User: How can an antibody grip a site where exposed strand backbone and hydrophobic side chains lie among acidic and basic groups? That is the problem posed by the chemotaxis protein CheW from Gluconobacter wancherniae.

The target sequence is: MEKVLIFTVGSQTYALDAACISEIRGKIQPTPLPGSPKEILGIINIRGKIFPVIDLGVRLSSDVVGEKKVIIIVESKEKSIGILVDNVSDIEDSSKFTLQNLPSTTPKNIQNLVTAIMSEGDRMIFFLEAEKIISEIAAV

The starting Fv is: VH: EVQLVQSGAEVKKPGSSVKVSCKASGYTEDSYYIHWVRQAPGQGLEWIGYIWPFNGTAKYAQKFQGRVTLTSDKSTSTAYMELSSLRSEDTAVYYCARKRLSEQYYDVWGQGTTVTVSS VL: DIQMTQSPSSLSASVGDRVTITCRASEHIKKNLSWYQQKPGKVPKLLIYNADSLKEGVPSRFSGSGSGTDFTLTISSLQPEDVATYYCQHEQYSPYTFGQGTRLEIK

Here is the predicted structure of the unmutated complex.
């Protein structure tokens, strides 16, 4: 992991490995899939390709409802999904951050997706692994 | 095929401003940056700054901080560079160049815009 | 800010020669380096990215190497159409500075 995309969901700041990101776009209303878990909003069509869309705030149990404006398309091992988030800021070099492990008392739903805390001064950024997000959707 | 088409040559007096446009044709997805680079006559390439048209985020080389403003208009797929308080040493060819979000190189360059600053 | 120093500033070589151009970064940049070719009156063209990855469509006589602070662009057998100025640029963090350039000519 060399470069990370910094983005927000609710009051929290997250990062994804930029190498896993194939596209970023403004929100498209997903077509709902009956019977899906509540964090799965449905599917979208981008130039003929179909992507399931996950509401990351719902999945991470965010207490603060932000205006969800951005879909990040992530890809791992030939699987792709859309991740709905509030805003994106910029790509940053991962080496500017100090990596820290999550506390062992961290809730399980967070530990399943967040693999590290990235810190720089007062900034605290939760690093998400795209492969874990994609794997969790496939298990549903 | 993506192309970056820049505005035409400009002749300016010292102390004035110039605004160069860079219009993207072809595919206009939101996952790329527009960088600005200049080249004075007989000199090397000099990085000025970038803008991410998706959200307006911009960064500048310290040398240009305070004199350059990068903007974009998503409805027309056009990025702009405005350089103020022009001096003769600002005479150069100004390029825009595209960098996709996940890539670490410029995949498309504009044709360049010659700005000449003379009294 | 990261400063990029190219060497030599100019060189002259014969068709068929092996040509080597170097680029040094003032701090560690991993493999975050690209090489560009600029022919007179033309816009720059990408040759190498990530220090050693050849851009598709670029002749295989071009290669790149290096990591950290010291990088090399090599032309294994110089061709007449390779007359140009060559620039390195780092991609570590802004400002994304260029080397001062290496002017390559045919004897």
């Amino acid at each position: 992991m060399e470069k990370v995309l910094i983005f927000t969901v609710g009051s929290q700041t997250y990062a994804l490995d930029a190498a896993c990101i194939s596209e970023i776009r403004g929100k498209i209303q997903p077509t709902p899939l009956p019977g899906s878990p509540k964090e799965i909003l449905g599917i979208i069509n981008i130039r003929g390709k179909i992507f399931p869309v996950i509401d990351l705030g719902v999945r991470l149990s965010s207490d603060v409802v932000g205006e969800k404006k951005v879909i990040i398309i992530v890809e791992s091992k030939e699987k792709s999904i859309g991740i709905l988030v509030d805003n994106v800021s910029d790509i940053e070099d991962s080496s500017k951050f100090t990596l820290q492990n999550l506390p062992s008392t961290t809730p399980k739903n967070i530990q399943n997706l967040v693999t590290a805390i990235m810190s720089e001064g007062d900034r605290m950024i939760f690093f998400l692994e795209a492969e874990k997000i994609i794997s969790e959707i496939a298990a549903v | 095929e993506v192309q970056l088409v820049q505005s035409g040559a400009e002749v300016k007096k010292p102390g004035s401003s110039v605004k160069v446009s860079c219009k993207a044709s072809g595919y206009t997805e939101d996952s790329y940056y527009i960088h600005w680079v200049r080249q004075a006559p007989g000199q090397g390439l000099e990085w000025i700054g970038y803008i991410w048209p998706f959200n307006g985020t911009a960064k500048y080389a310290q040398k240009f901080q305070g004199r350059v403003t990068l903007t974009s208009d998503k409805s027309t797929s056009t990025a702009y560079m405005e350089l103020s308080s022009l001096r003769s040493e600002d005479t150069a060819v100004y390029y825009c160049a595209r960098k996709r979000l996940s890539e670490q190189y410029y995949d498309v360059w504009g044709q360049g815009t010659t700005v000449t600053v003379s009294s | 800010d990261i400063q990029m120093t190219q060497s030599p500033s100019s060189l002259s070589a014969s068709v068929g020669d092996r040509v080597t151009i170097t680029c040094r970064a003032s701090e560690h940049i991993k493999k975050n380096l690209s090489w560009y070719q600029q022919k007179p009156g033309k816009v720059p063209k990408l040759l190498i990215y990530n220090a050693d990855s050849l851009k598709e469509g670029v002749p295989s006589r071009f290669s790149g190497s290096g990591s950290g602070t010291d990088f090399t662009l090599t032309i294994s057998s110089l061709q007449p159409e390779d007359v140009a100025t060559y620039y390195c640029q780092h991609e570590q963090y802004s400002p994304y500075t260029f080397g001062q350039g290496t002017r390559l000519e045919i004897k």

Advisor: It has to cover the nonpolar surface while finding partners for the polar groups it buries. All structures and binding changes here come from computation, not experiment. Numbering runs sequentially along each chain; binder residues are marked VH or VL, and the others are CheW's.

User: What happens with VH p.Glu29Arg and p.Phe54Gln?

Advisor: VH Glu29 lies near the like-charged Glu23, while VH Phe54 covers Ile24, Arg25, Gly26, Val70 and Val88. Predicted binding is weaker. The arginine only grazes Arg47, and the glutamine keeps just Ile24 and Arg25. Lost hydrophobic cover may outweigh any relief from repulsion.

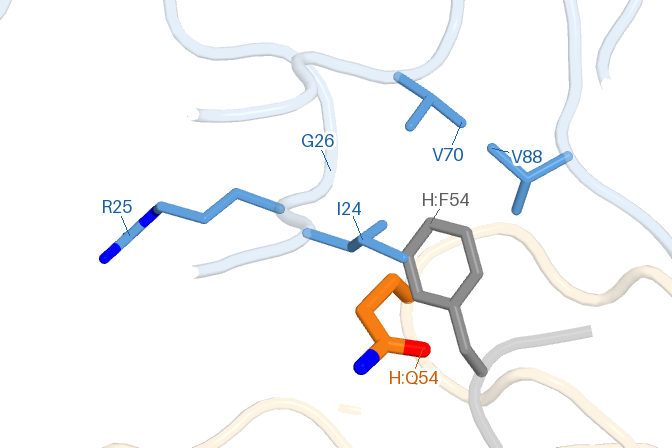
VH p.Phe54Gln beside Ile24, Arg25, Gly26, Val70 and Val88, with the old side chain gray, the new one orange and target residues blue. These views use one predicted model apiece and draw its polar contacts as dashes; the text follows the consensus of the predictions, so the two can differ.

User: How about VH p.Thr28Asn with p.Gln104Phe?

Advisor: VH Thr28 has no lasting contact, and VH Gln104 brushes Glu2 and Lys3. Predicted affinity rises, making this the parent sequence. The asparagine rests against Arg25 and the phenylalanine against Lys3, whose long aliphatic stem can suit a ring. VH Asp30 gains a hydrogen bond to the Gly26 backbone, though VH Tyr27 leaves Arg47. Either mutation could be responsible.

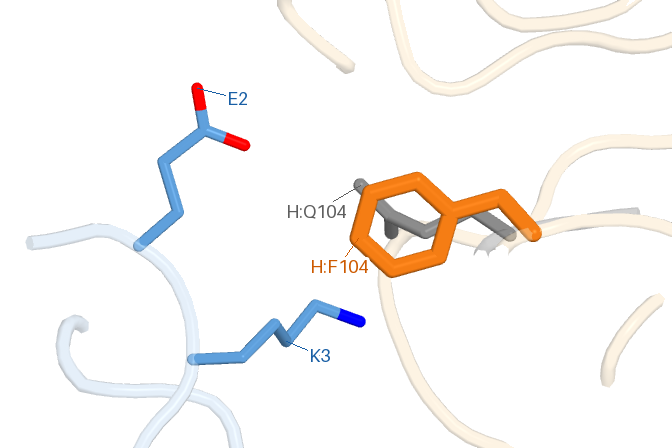
VH p.Gln104Phe near Glu2 and Lys3.

User: And VH p.Arg100Tyr with VL p.Gln92Ile?

Advisor: VH Arg100 hydrogen-bonds to the Ser22 backbone. VL Gln92 bonds to Asp93 and, through its own backbone, to Lys3. Predicted binding is essentially unchanged, so the parent sequence stays. The Ser22 and Lys3 bonds both survive, and the isoleucine leans on Asp93, suggesting that neither original side chain is essential.

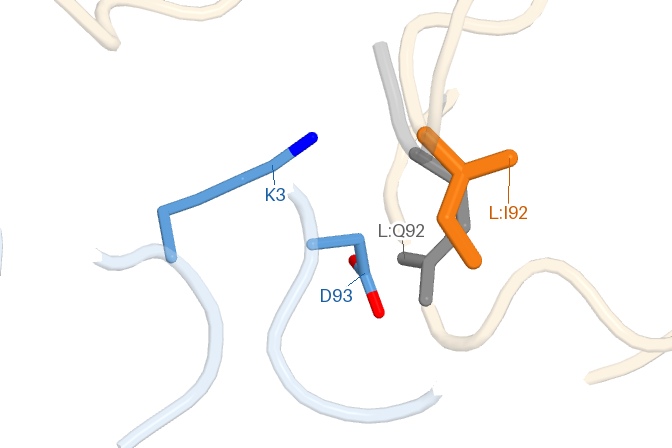
VL p.Gln92Ile with Lys3 and Asp93.

User: What do VH p.Phe54Leu and p.Thr57Arg do?

Advisor: VH Phe54 occupies the patch around Ile24 and Val88, and VH Thr57 bonds to the Ser89 backbone while touching Asp90. The pair is predicted to impair binding greatly. The Fv sits differently, with the leucine at Ile91 and the arginine against Ser22, forming a salt bridge to Glu75. That bridge apparently cannot replace the original CDR-H2 fit.

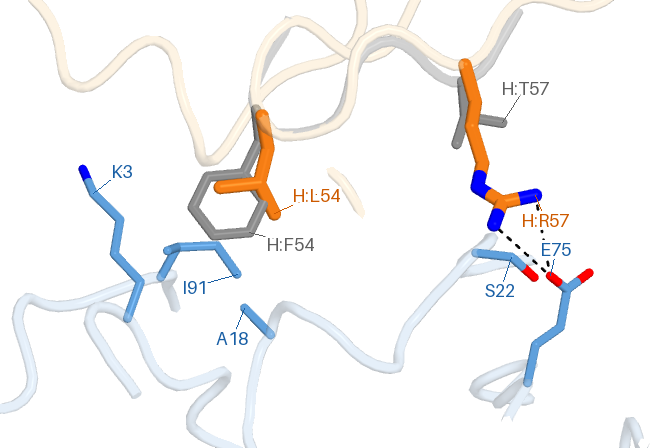
VH p.Phe54Leu and p.Thr57Arg, with the parent overlaid on the variant's pose, among Lys3, Ala18, Ser22, Glu75 and Ile91.

User: What about VH p.Asp30Arg with VL p.Gln92Ser?

Advisor: VH Asp30 forms a salt bridge with Arg25 and bonds to the Gly26 backbone; VL Gln92 links to Lys3 and Asp93. Predicted affinity falls. The arginine finds no stable partner, plausibly repelled by Arg25, and the serine keeps only the Asp93 bond. VH Asn28 and VH Arg100 also lose their contacts.

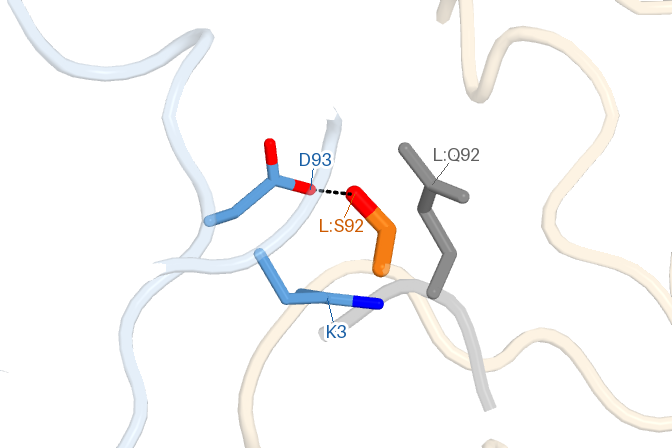
VL p.Gln92Ser with Lys3 and Asp93.

User: How does VH p.Phe54Leu fare alongside p.Leu101Lys?

Advisor: VH Phe54 and VH Leu101 both touch Ile24, with the leucine also reaching Ile91. Predicted binding is much weaker, and the Fv cannot be placed reliably, so new contacts are unknown. Shrinking one hydrophobic side chain and giving the other a charge probably undermines the nonpolar core.

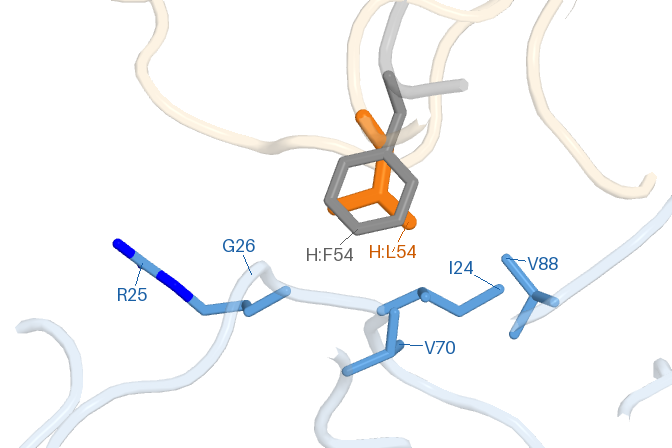
VH p.Phe54Leu with Ile24, Arg25, Gly26, Val70 and Val88.

User: Take VH p.Trp52Ile and p.Asn55Lys.

Advisor: VH Trp52 spans Leu5, Ile24, Val88, Ser89 and Asp90, while VH Asn55 bonds to the backbone of Val88 and Ser89. Predicted affinity falls sharply, and no trustworthy arrangement emerges. Isoleucine offers far less surface than an indole, and lysine lacks the short amide that seems to suit this strand.

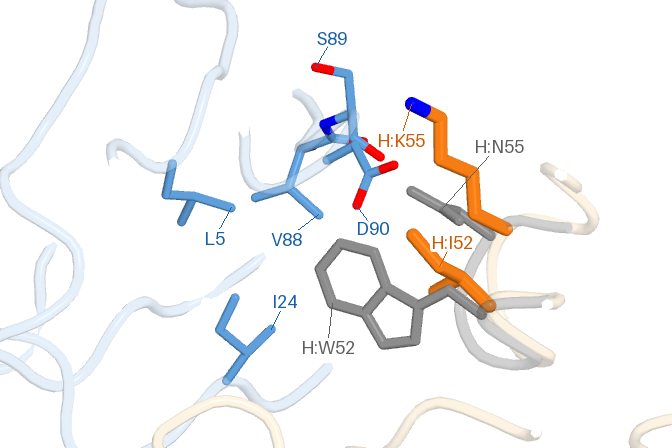
VH p.Asn55Lys and p.Trp52Ile, overlaid on the parent's pose, with Leu5, Ile24, Val88, Ser89 and Asp90.

User: What comes of VH p.Ser31Tyr with p.Ser102Leu?

Advisor: VH Ser31 hydrogen-bonds to the Ile24 backbone, and VH Ser102 lightly contacts Ala18 and Ile21. This design is predicted to impair binding severely. Its placement is too uncertain to read contacts from, but larger side chains may crowd the approach to the target's backbone.

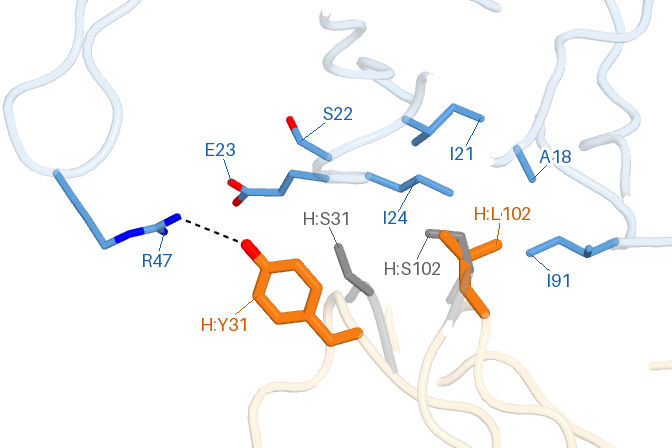
VH p.Ser31Tyr and p.Ser102Leu among Ala18, Ile21, Ser22, Glu23, Ile24, Arg47 and Ile91.

User: And VH p.Phe54Ile with p.Ser102Tyr?

Advisor: VH Phe54 stretches from Ile24 to the valines, and VH Ser102 skims Ala18 and Ile21. Predicted binding is far weaker. The isoleucine retains only Val70 and Val88, while the tyrosine lies against Ile21 and Ser22 and bonds to the Ser22 backbone. Those gains do not rescue the design, perhaps because only the phenyl ring bridges the whole patch.

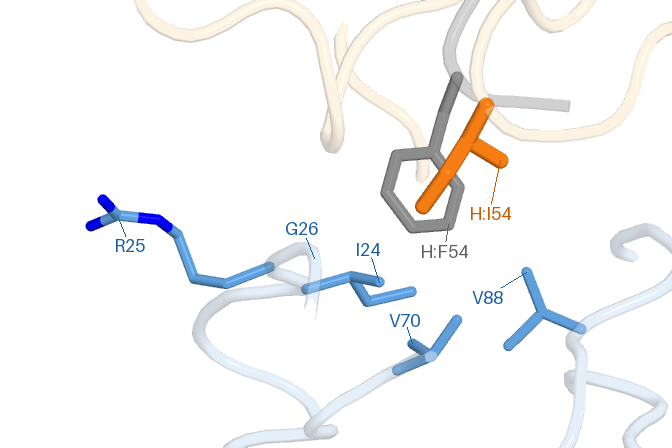
VH p.Phe54Ile with Ile24, Arg25, Gly26, Val70 and Val88.

User: How do VH p.Asn28Asp and p.Tyr50Pro compare with the parent sequence?

Advisor: VH Asn28 touches Arg25, and VH Tyr50 rests on Asp90 and hydrogen-bonds to it. Predicted affinity falls steeply. Neither replacement holds a contact, despite the aspartate's complementary charge, and VH Arg100 and VL Lys30 lose Ser22 and Glu2, respectively. Proline removes the hydroxyl and may distort the strand supporting CDR-H2.

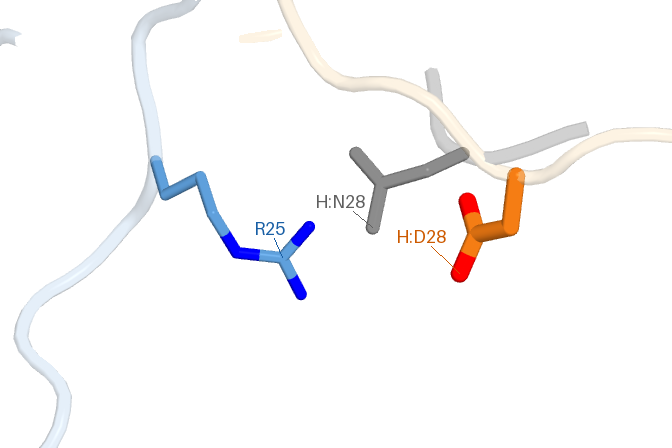
VH p.Asn28Asp with Arg25.

User: What about VH p.Ser31Asn with p.Asn55Lys?

Advisor: Both original residues bond to target backbone, VH Ser31 at Ile24 and VH Asn55 at Val88 and Ser89. The mutations are predicted to impair binding. The Fv docks another way, with the new asparagine bonding to Asp90 and the Ile91 backbone, and the lysine to the backbone of Ala19 and Ile21. The original side chains may help set the orientation.

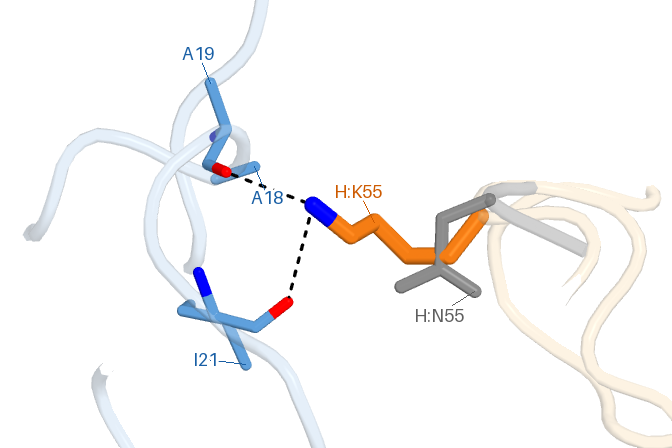
VH p.Asn55Lys, with the parent overlaid on the variant's pose, near Ala18, Ala19 and Ile21.

User: What happens with VL p.Lys30Arg and p.Glu91Trp?

Advisor: VL Lys30 touches Glu2, and VL Glu91 bonds to Lys3 through its own backbone. Predicted binding is stronger, and this becomes the parent sequence. The arginine forms salt bridges with Glu2 and Asp93, despite the nearby positive Lys3, while the tryptophan keeps the backbone bond. VH Ser102 gains a bond to the Ile21 backbone, and VH Phe104 reaches Ile91. The broad guanidinium plausibly suits the paired acids, but the tryptophan could also contribute by settling CDR-H3.

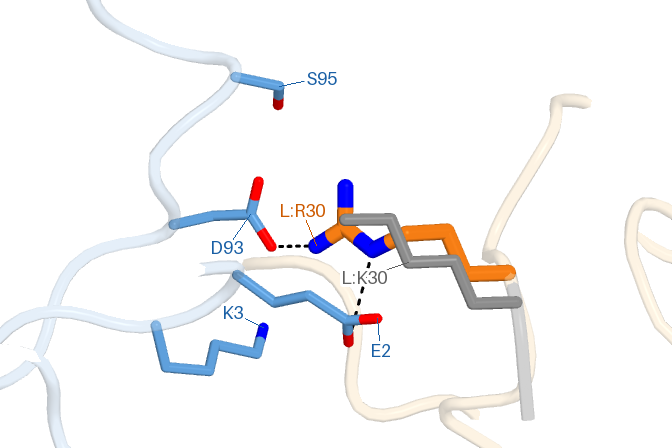
VL p.Lys30Arg with Glu2, Lys3, Asp93 and Ser95.

User: And VH p.Arg100His with p.Ser102Leu?

Advisor: VH Arg100 bonds to the Ser22 backbone, and VH Ser102 now bonds to the backbone of Ala18 and Ile21. Predicted affinity falls. The histidine hardly reaches Ser22, and the leucine sits against Ile21 and Ser22 without hydrogen bonding. VL Gln92 regains its Asp93 bond, but VH Trp52 loses Leu5 and VH Phe104 loses Ile91. A poorer CDR-H3 fit is a likely cause.

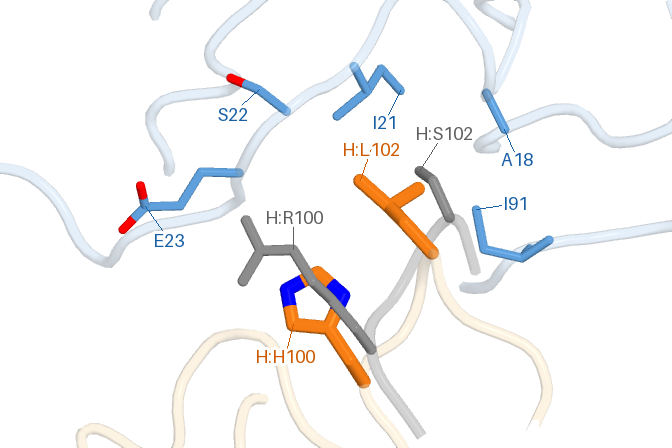
VH p.Ser102Leu and p.Arg100His among Ala18, Ile21, Ser22, Glu23 and Ile91.

User: What do VH p.Tyr33Asp and p.Phe104Val do?

Advisor: VH Tyr33 bonds to Asp90 and the Ile91 backbone, and VH Phe104 lies against Lys3 and Ile91. Predicted binding is much weaker, with no dependable model of the complex. Aspartate would bring negative charge toward Asp90, and valine probably lacks the ring's reach.

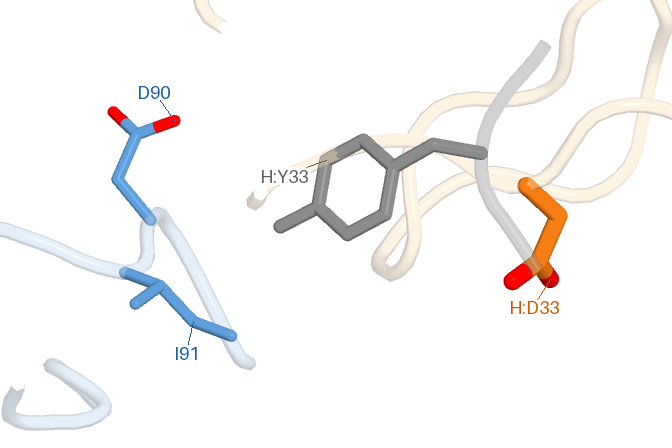
VH p.Tyr33Asp with Asp90 and Ile91.

User: Which design is best overall?

Advisor: The one carrying VH p.Thr28Asn and p.Gln104Phe with VL p.Lys30Arg and p.Glu91Trp. Its predicted binding is far stronger than at the start, and its interface is modelled with confidence.

Its sequence is: VH: EVQLVQSGAEVKKPGSSVKVSCKASGYNEDSYYIHWVRQAPGQGLEWIGYIWPFNGTAKYAQKFQGRVTLTSDKSTSTAYMELSSLRSEDTAVYYCARKRLSEFYYDVWGQGTTVTVSS VL: DIQMTQSPSSLSASVGDRVTITCRASEHIRKNLSWYQQKPGKVPKLLIYNADSLKEGVPSRFSGSGSGTDFTLTISSLQPEDVATYYCQHWQYSPYTFGQGTRLEIK

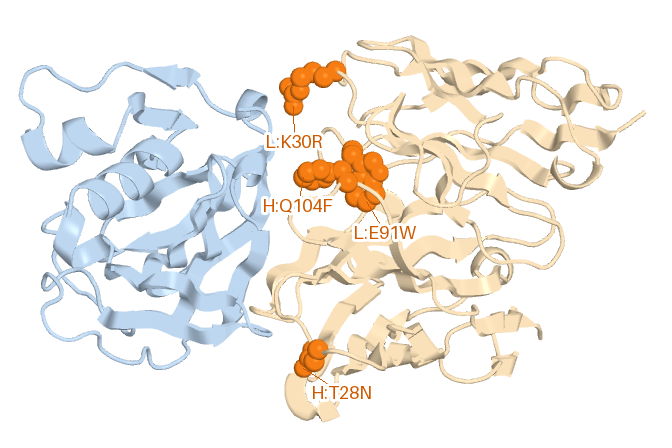
The whole final complex, with CheW pale blue, the Fv pale orange and side chains that differ from the start as orange spheres.

User: So what does this target want from a binder?

Advisor: Mutations came in pairs, so individual roles are inferred. The predictions favor a hydrophobic core of aromatic VH Trp52 and VH Phe54 over Ile24 and Val88, with VH Leu101 and VH Phe104 against Ile91. Around it, they favor hydrogen-bond donors for Asp90 at VH Tyr33 and VH Tyr50, and compact polar residues facing target backbone at VH Ser31, VH Asn55, VH Thr57 and VH Ser102. At the edges, they favor acidic VH Asp30 near Arg25 and Gly26, and basic VL Arg30 between Glu2 and Asp93.

VH position 100 accepts arginine or tyrosine, both reaching the Ser22 backbone. VL positions 91 and 92 hold Lys3 through their own backbone and allow some variety, with tryptophan at 91 in the best design. The predictions argue against shrinking the core's aromatic rings, putting charge into that core, enlarging the small polar residues, or facing Arg25 or Asp90 with a like charge.